Mutating a nanobody against the Salinisphaera protein SALB1_3432

The starting design is a 119-residue nanobody that sits across a helical patch and a neighbouring strand of UPF0125 protein SALB1_3432, from an unclassified Salinisphaera. All structures here are computed, so every effect on binding is a prediction rather than a measurement.

Target: MKQVDVVFALPGRCWRESVRIQAHATAAQVANASGLDAVCRAETGQAPSAYGVYGRKIGGEQVIADGQRLELYRPLTADPRERRRRRAGTDGAAPTA

Starting design: EVQLVESGGGLVQPGGSLRLSCAASGRTSSLSILGWFRQAPGQEREFVALIYWSSGRTDYSDSAKGRFTISRDNAKNTVYLQMNSLKPEDTGVYFCAALGRSPNGSLYWGQGTQVTVSS

In silico complex, binder last:
Amino acid sequence: MKQVDVVFALPGRCWRESVRIQAHATAAQVANASGLDAVCRAETGQAPSAYGVYGRKIGGEQVIADGQRLELYRPLTADPRERRRRRAGTDGAAPTA
Amino acid sequence: EVQLVESGGGLVQPGGSLRLSCAASGRTSSLSILGWFRQAPGQEREFVALIYWSSGRTDYSDSAKGRFTISRDNAKNTVYLQMNSLKPEDTGVYFCAALGRSPNGSLYWGQGTQVTVSS
Repeated sequence: MKQVDVVFALPGRCWRESVRIQAHATAAQVANASGLDAVCRAETGQAPSAYGVYGRKIGGEQVIADGQRLELYRPLTADPRERRRRRAGTDGAAPTA
Repeated sequence: EVQLVESGGGLVQPGGSLRLSCAASGRTSSLSILGWFRQAPGQEREFVALIYWSSGRTDYSDSAKGRFTISRDNAKNTVYLQMNSLKPEDTGVYFCAALGRSPNGSLYWGQGTQVTVSS
């Protein structure tokens, strides 16, 4: 068993859960068990755009260590800079952001 | 504070149906989302379904789509999960969860109701 904290934030709003879960649980499983993946879907209409630990993005299949804090990132669908890059179509190696 | 009480669980044969209820009480005027989660023995708790208060929009897990329906009774502050075509893999404890409008908060969880699908 491990203990993982989970956080999901929107402007002016933040949700936190602490989850006791099997040691092999991945980021996606932790997010699901916490209920905050469902909160993200409910509040934004979409799954989280990414997961993070210590400010670094991680994959949903990555196993979360005991005592880590899992961060759920909001969807990027309304980002004006992202829409502008995609419309231009000229940057073949767009940076993350 | 919000309290959630689940009911309607029981033993049912494969292919059967059950209707779960979740009655919310306390400061229910701040609720924005209610949903259902389940946990099989030895497995992690997993999302099943949710419903928004404001829009009535629903969302379902892949395993629930086409078989389960979440609904709300506004007058009773109660959420239902109609479960049809039940399979042994649906066996587990079903938890109601609710989210309020608190700027910094967590979900409220019920105590759970047992669902057993066995021949």

Numbering runs sequentially along each chain, not by an antibody scheme. In the binder's framework, Phe37, Glu44, Arg45 and Phe47 meet target Ile21, Gln22, Asn32, Ala33, Gly35 and Ala38. Binder Ile33 (CDR1), Leu50 and Tyr52 (CDR2) gather around target Ala42. The CDR3 backbone hydrogen-bonds to the target strand at Cys14, Arg16 and Glu17, while binder Leu99 and Leu107 touch target Val39. Each variant mutates the baseline, meaning the best binder so far.

Once Leu99 to Trp and Gly105 to Met are introduced in CDR3, predicted binding becomes far weaker. Leu99 rests against target Trp15 and Val39, and Gly105 pairs with the backbone of target Cys14 and Arg16. The variant has no reliable pose, so crowding by the larger side chains is only a guess.

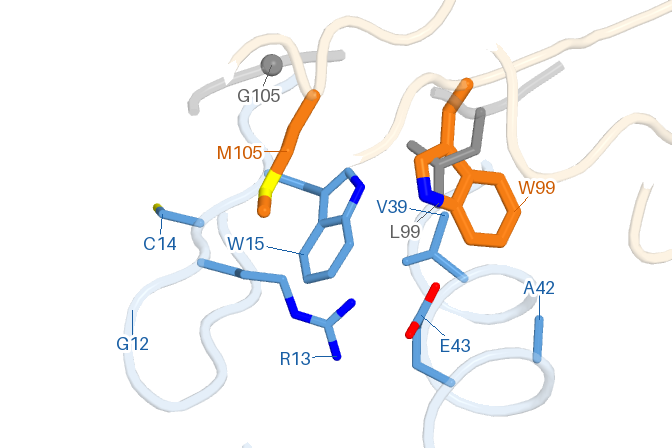
Leu99 to Trp and Gly105 to Met near target Cys14, Trp15 and Val39, with old side chains gray, new ones orange and target residues blue. Only one of the repeated predictions is pictured each time, with dashes for its possible hydrogen bonds; some don't hold up in repeat predictions, and the text doesn't count them.

Judged against the baseline, Leu99 to Lys with Asn104 to Trp confers essentially no change in predicted binding. Lys99 keeps the leucine's contacts and forms a salt bridge with target Glu43, but lies near the like-charged target Arg13. Trp104 makes fuller contact with target Cys14, while some CDR2 contacts disappear. Gains and costs may cancel, and the baseline stays.

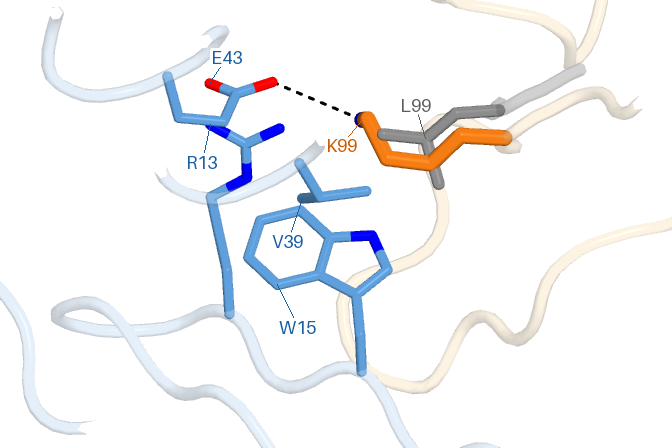
Leu99 to Lys among target Arg13, Trp15, Val39 and Glu43.

The variant with Tyr52 to Phe and Leu107 to Arg is modelled as a severely compromised binder. Phenylalanine lacks the hydroxyl available for Tyr52's hydrogen bonds to the backbone of target Arg41 and Ala42. Arginine brings charge where Leu107 covers nonpolar target Gly35 and Val39. Either could hurt, but no dependable pose emerges.

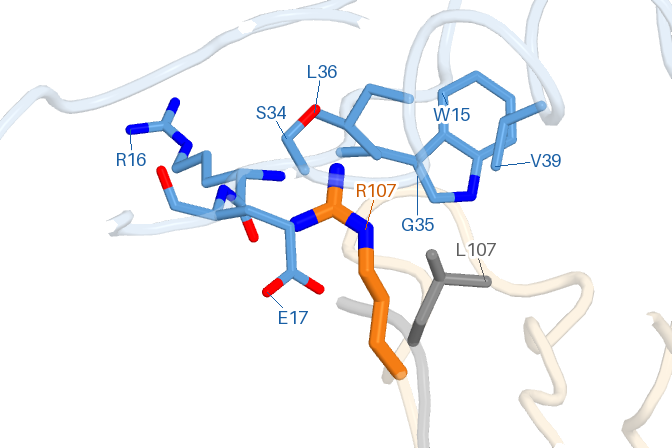
Leu107 to Arg, laid onto the baseline pose, near target Glu17, Gly35 and Val39.

Predicted affinity after Leu50 to Met, Asp59 to Asn and Asn104 to Glu stands far below that of the baseline. Leu50 lies against target Ala38 and Ala42, while Asp59 and Asn104 only graze the target. The variant's placement is uncertain, leaving the loss unexplained.

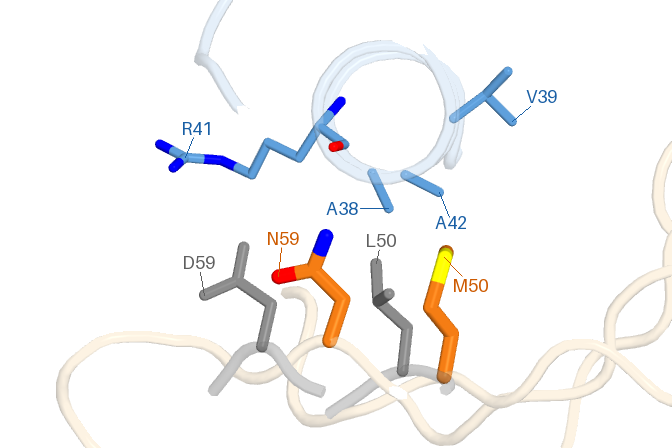
Leu50 to Met and Asp59 to Asn beside target Ala38, Arg41 and Ala42.

With Leu50 to Ile and Ser106 to Pro in place, the nanobody is predicted to become a much weaker binder. Isoleucine reshapes the side chain facing the target helix, and proline constrains CDR3 where Ser106 meets target Glu17. Without a trustworthy pose, neither can be singled out.

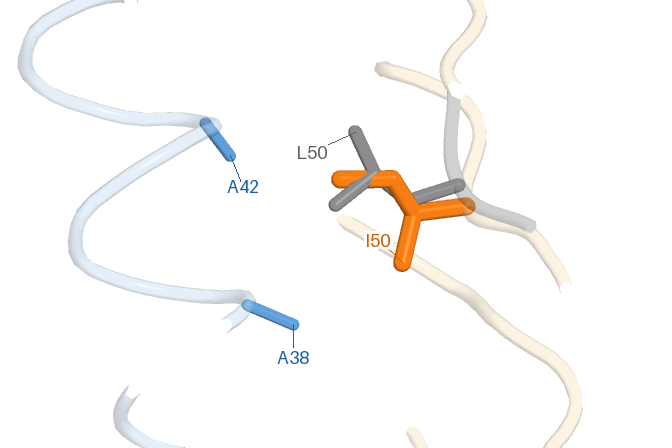
Leu50 to Ile beside target Ala38 and Ala42.

Compared with the baseline, Ile33 to Phe with Ser106 to Arg confers improved predicted binding. Phe33 keeps the contact with target Ala42 and also reaches target Val39, plausibly because a ring covers more of this nonpolar helix face. Arg106 only brushes the target strand, although its share in the gain cannot be separated. Both mutations carry forward.

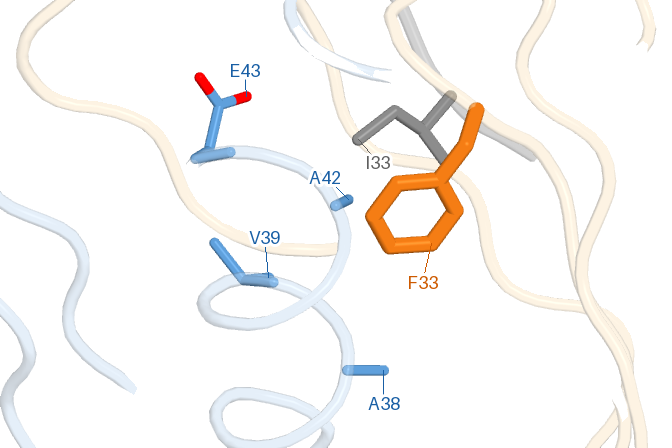
Ile33 to Phe with target Ala38, Val39, Ala42 and Glu43.

The variant with Arg57 to His, Arg101 to Phe and Gly105 to Trp is predicted to behave as a far poorer binder. Positions 57 and 101 make no steady target contact before or after. Gly105 touches the strand only lightly in this baseline, whereas Trp105 lies against target Arg13, Cys14 and Trp15 and bonds to the backbone of target Arg16. These added contacts do not explain the loss.

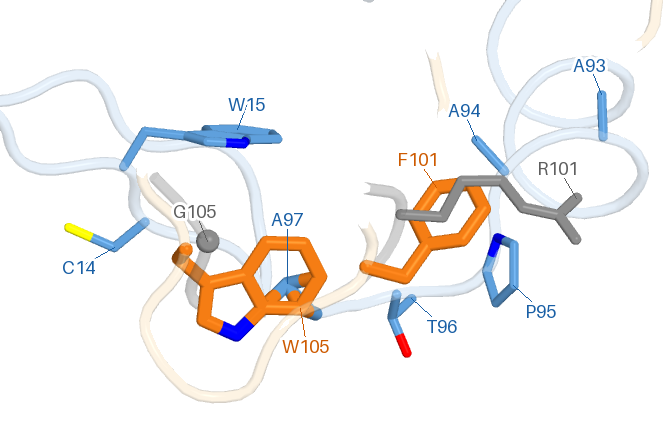
Gly105 to Trp and Arg101 to Phe with target Cys14, Trp15 and Ala93 through Ala97.

Computed affinity after Leu99 to Ala and Gly105 to Pro stands far above that of the baseline. Ala99 nearly lets go of target Val39, but Pro105 settles against target Arg13, Cys14 and Trp15. Binder Gly100 gains a backbone hydrogen bond to target Trp15, and binder Arg101 meets target Glu43, though near target Arg13. A smaller side chain and a rigid ring may together reseat CDR3. Both join the baseline.

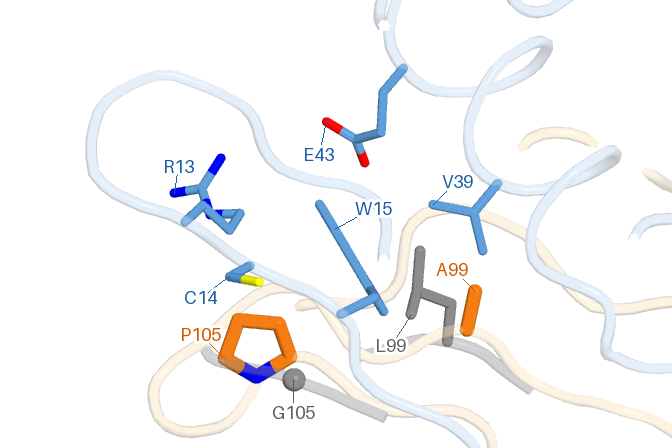
Gly105 to Pro and Leu99 to Ala near target Arg13, Cys14, Trp15 and Val39.

Once Ser32 to His, Phe33 to Leu and Asp59 to Pro are introduced, modelled binding becomes far weaker. The baseline's hydrogen bond from Ser32 to target Glu43 and salt bridge from Asp59 to target Arg41 both vanish. The pose shifts, leaving His32 by target Arg13, Pro59 on target Ala42, and Leu33 on target Trp15 instead of the helix.

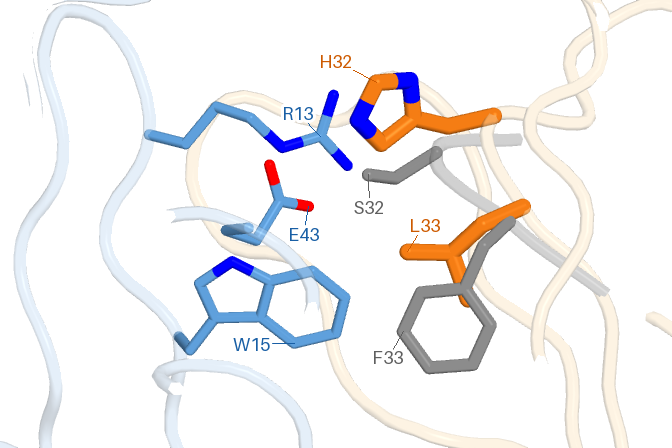
Phe33 to Leu and Ser32 to His near target Arg13, Trp15 and Glu43, with the old binder laid onto the new pose.

Judged against the baseline, Ser32 to Phe with Pro105 to Gly confers diminished predicted binding. Phe32 trades serine's hydrogen bond for contact with target Trp15, Ala42 and Glu43. Gly105 restores the original backbone pairing, but the proline's packing and binder Gly100's bond to target Trp15 are lost, which may matter more.

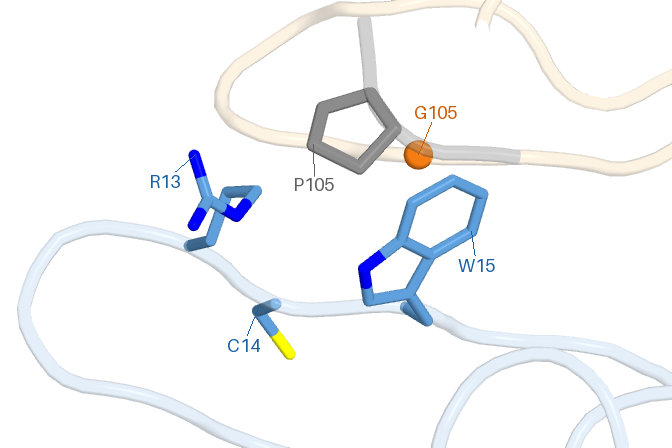
Pro105 to Gly beside target Arg13, Cys14 and Trp15.

The variant with Ser32 to Ile and Arg106 to Lys is modelled as a badly compromised binder. Isoleucine cannot supply serine's side-chain hydrogen bond to target Glu43, while lysine keeps the charge at a position that only skims target Trp15 and Glu17. No reliable pose is available to explain so large a drop.

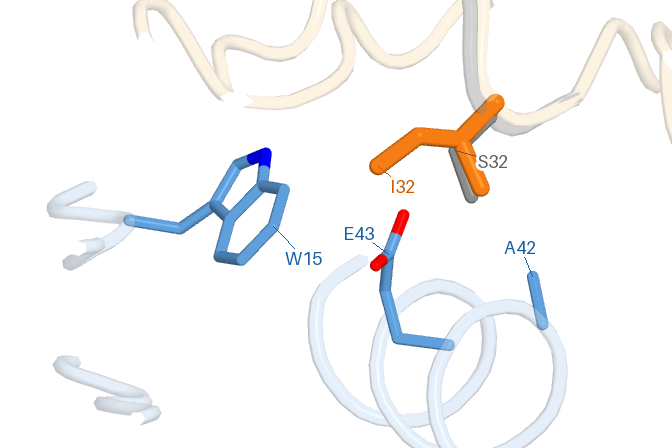
Ser32 to Ile, laid onto the baseline pose, near target Trp15, Ala42 and Glu43.

Expected affinity after Gly100 to Pro and Pro105 to Ile falls far below that of the baseline. The pose shifts, both new residues merely graze target Trp15, and binder Arg101 loses its salt bridge with target Glu43. Gly100's hydrogen bond also goes, perhaps because proline cannot adopt the same backbone shape.

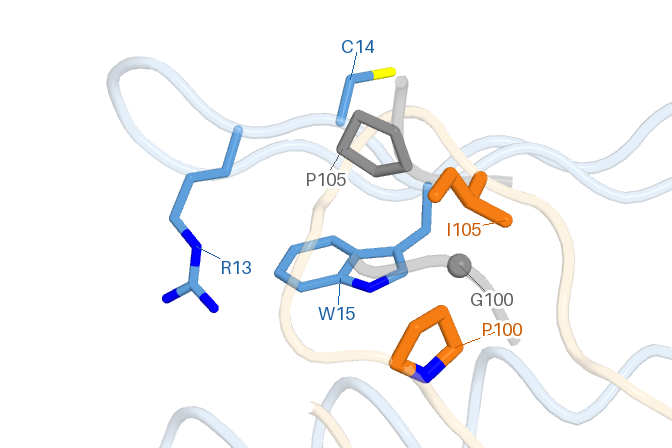
Pro105 to Ile and Gly100 to Pro beside target Arg13, Cys14 and Trp15.

With Ser32 to Trp, Phe33 to Val and Arg106 to Phe introduced, predicted binding becomes much weaker. Tryptophan puts bulk where serine bonds to target Glu43, and valine is probably too short to span target Ala38, Val39 and Ala42 as Phe33 does. The variant cannot be placed with confidence, so this reading is tentative.

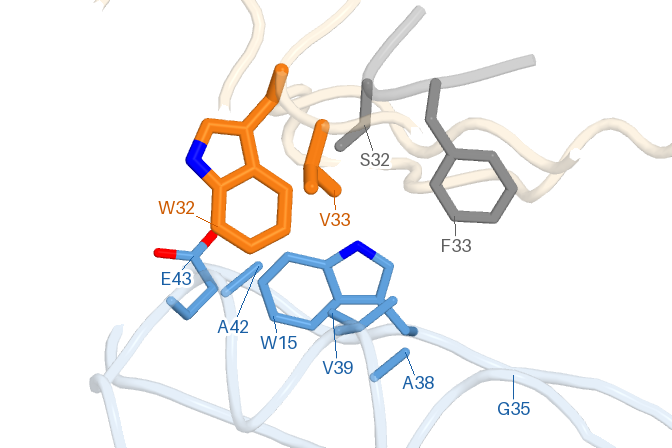
Ser32 to Trp and Phe33 to Val near target Trp15, Ala38, Val39, Ala42 and Glu43.

Relative to the baseline, Pro105 to Gly with Arg106 to Ser confers greatly diminished predicted binding. Gly105 again pairs with the backbone of target Cys14 and Arg16, and Ser106 makes only glancing contact. The proline's packing and binder Arg101's salt bridge disappear, suggesting that strand pairing is a poor substitute for them.

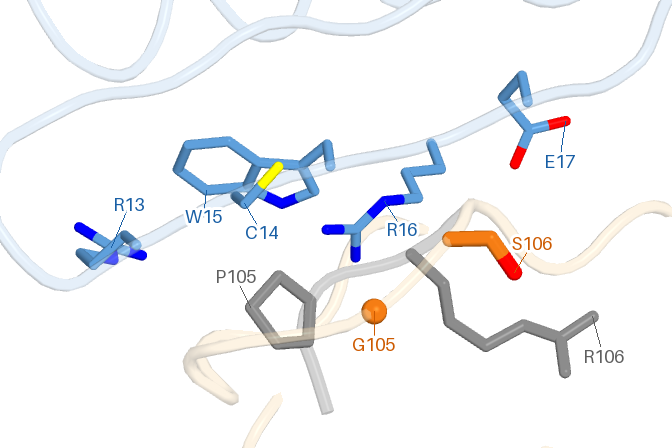
Pro105 to Gly and Arg106 to Ser along target Arg13 through Glu17.

The variant combining Ser32 to Lys, Pro105 to Gly and Arg106 to Ser is predicted to behave as a far weaker binder. Lys32 forms a salt bridge with target Glu43 but sits near the positive target Arg13. Gly105 returns to strand pairing, and binder Gly100 loses its bond to target Trp15. The new charge pair does not rescue the two reversions.

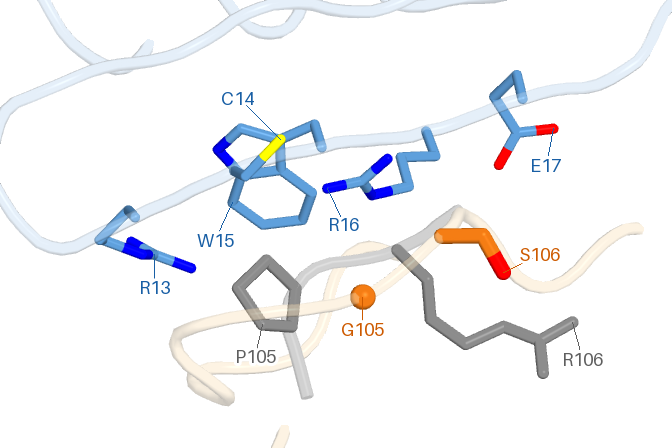
Pro105 to Gly and Arg106 to Ser with target Cys14, Trp15, Arg16 and Glu17.

Modelled affinity after Ser32 to Tyr, Gly100 to Leu and Pro105 to Gly stands far below that of the baseline. Tyr32 keeps a hydrogen bond to target Glu43 and adds contact with target Trp15. The damage may lie in CDR3, which gives up the Gly100 hydrogen bond, the Pro105 packing and the Arg101 salt bridge.

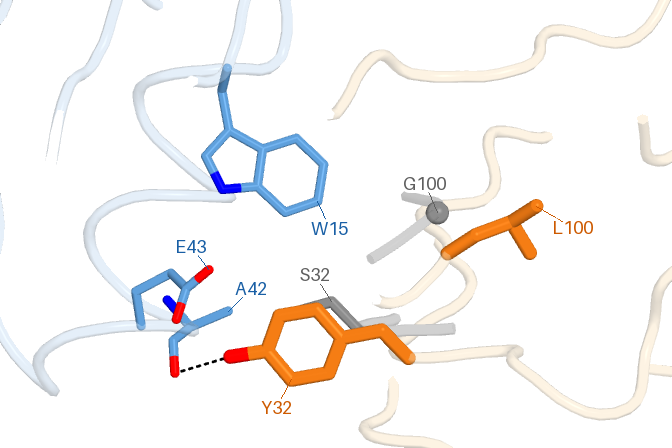
Ser32 to Tyr and Gly100 to Leu near target Trp15, Ala42 and Glu43.

Once Ser32 to Tyr and Arg101 to Trp are introduced, the nanobody is expected to bind far more weakly. Tyr32 again meets target Trp15 and Glu43. Neutral Trp101 only brushes target Arg13 and cannot replace arginine's salt bridge with target Glu43, a plausible cost. Binder Gly100 also loses its hydrogen bond.

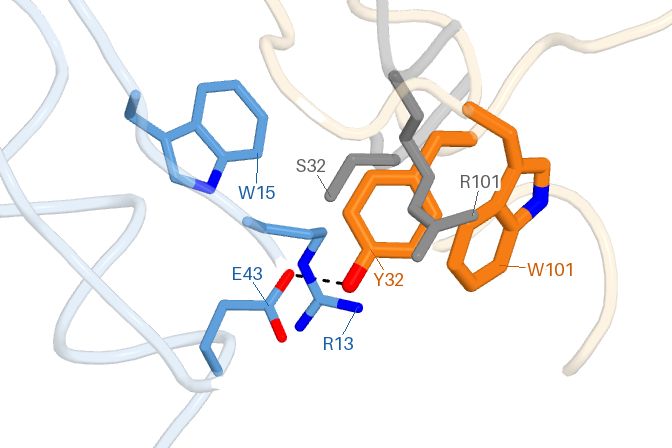
Ser32 to Tyr and Arg101 to Trp near target Arg13, Trp15 and Glu43, with the old binder laid onto the new pose.

Judged against the baseline, Ser32 to Ile, Leu50 to Tyr and Tyr52 to Asp together confer improved predicted binding. Ile32 swaps a hydrogen bond for packing against target Trp15 and Glu43. Tyr50 keeps contact with target Ala38 and extends to target Ala42, bonding to its backbone, while Asp52 largely withdraws from it. Ile32 also appears in an earlier losing variant, so its companions seem to matter. All three mutations are kept.

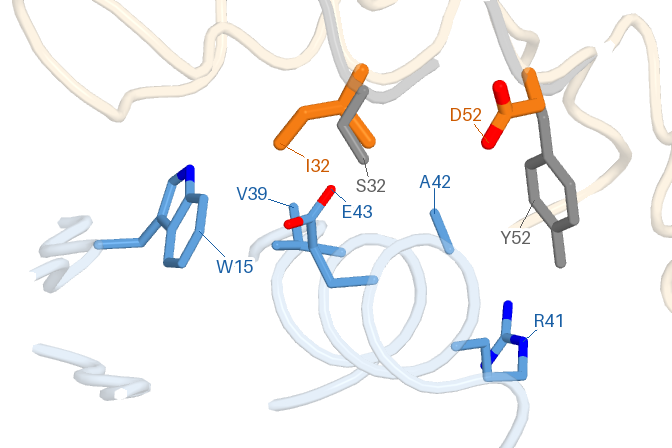
Ser32 to Ile and Tyr52 to Asp with target Trp15, Arg41, Ala42 and Glu43.

This last variant is the best overall and is predicted to bind far better than the start. It carries Ser32 to Ile, Ile33 to Phe, Leu50 to Tyr, Tyr52 to Asp, Leu99 to Ala, Gly105 to Pro and Ser106 to Arg.

Final design: EVQLVESGGGLVQPGGSLRLSCAASGRTSSLIFLGWFRQAPGQEREFVAYIDWSSGRTDYSDSAKGRFTISRDNAKNTVYLQMNSLKPEDTGVYFCAAAGRSPNPRLYWGQGTQVTVSS

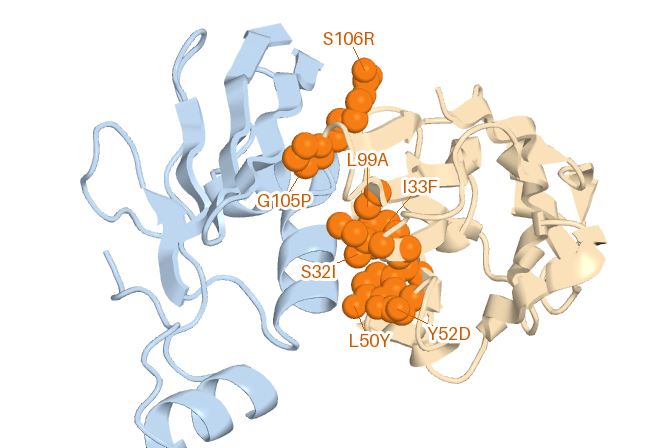
The whole final complex, with the target pale blue, the binder pale orange and side chains that differ from the start as orange spheres.

No mutation is tested alone, so preferences at single positions are inferences. Over target Ala38, Val39 and Ala42, the predictions favor aromatic cover from binder Phe33 and Tyr50, with nonpolar Ile32 reaching target Trp15. Complementary charges flank this patch, binder Asp59 facing target Arg41 and binder Arg101 facing target Glu43. The binder's Phe37, Glu44, Arg45, Phe47 and Leu107 still anchor the rest of the interface.

Along the target strand, the predictions favor a CDR3 with small Ala99, flexible Gly100 bonded to target Trp15, and rigid Pro105 against target Cys14 and Trp15. They disfavor combinations that shrink binder Phe33, replace Gly100 or Arg101, put charge at 107, or place glycine or a bulky side chain at 105. Extra contacts alone are an unreliable guide, and the predictions favor keeping this CDR3 arrangement intact while filling in over the helix.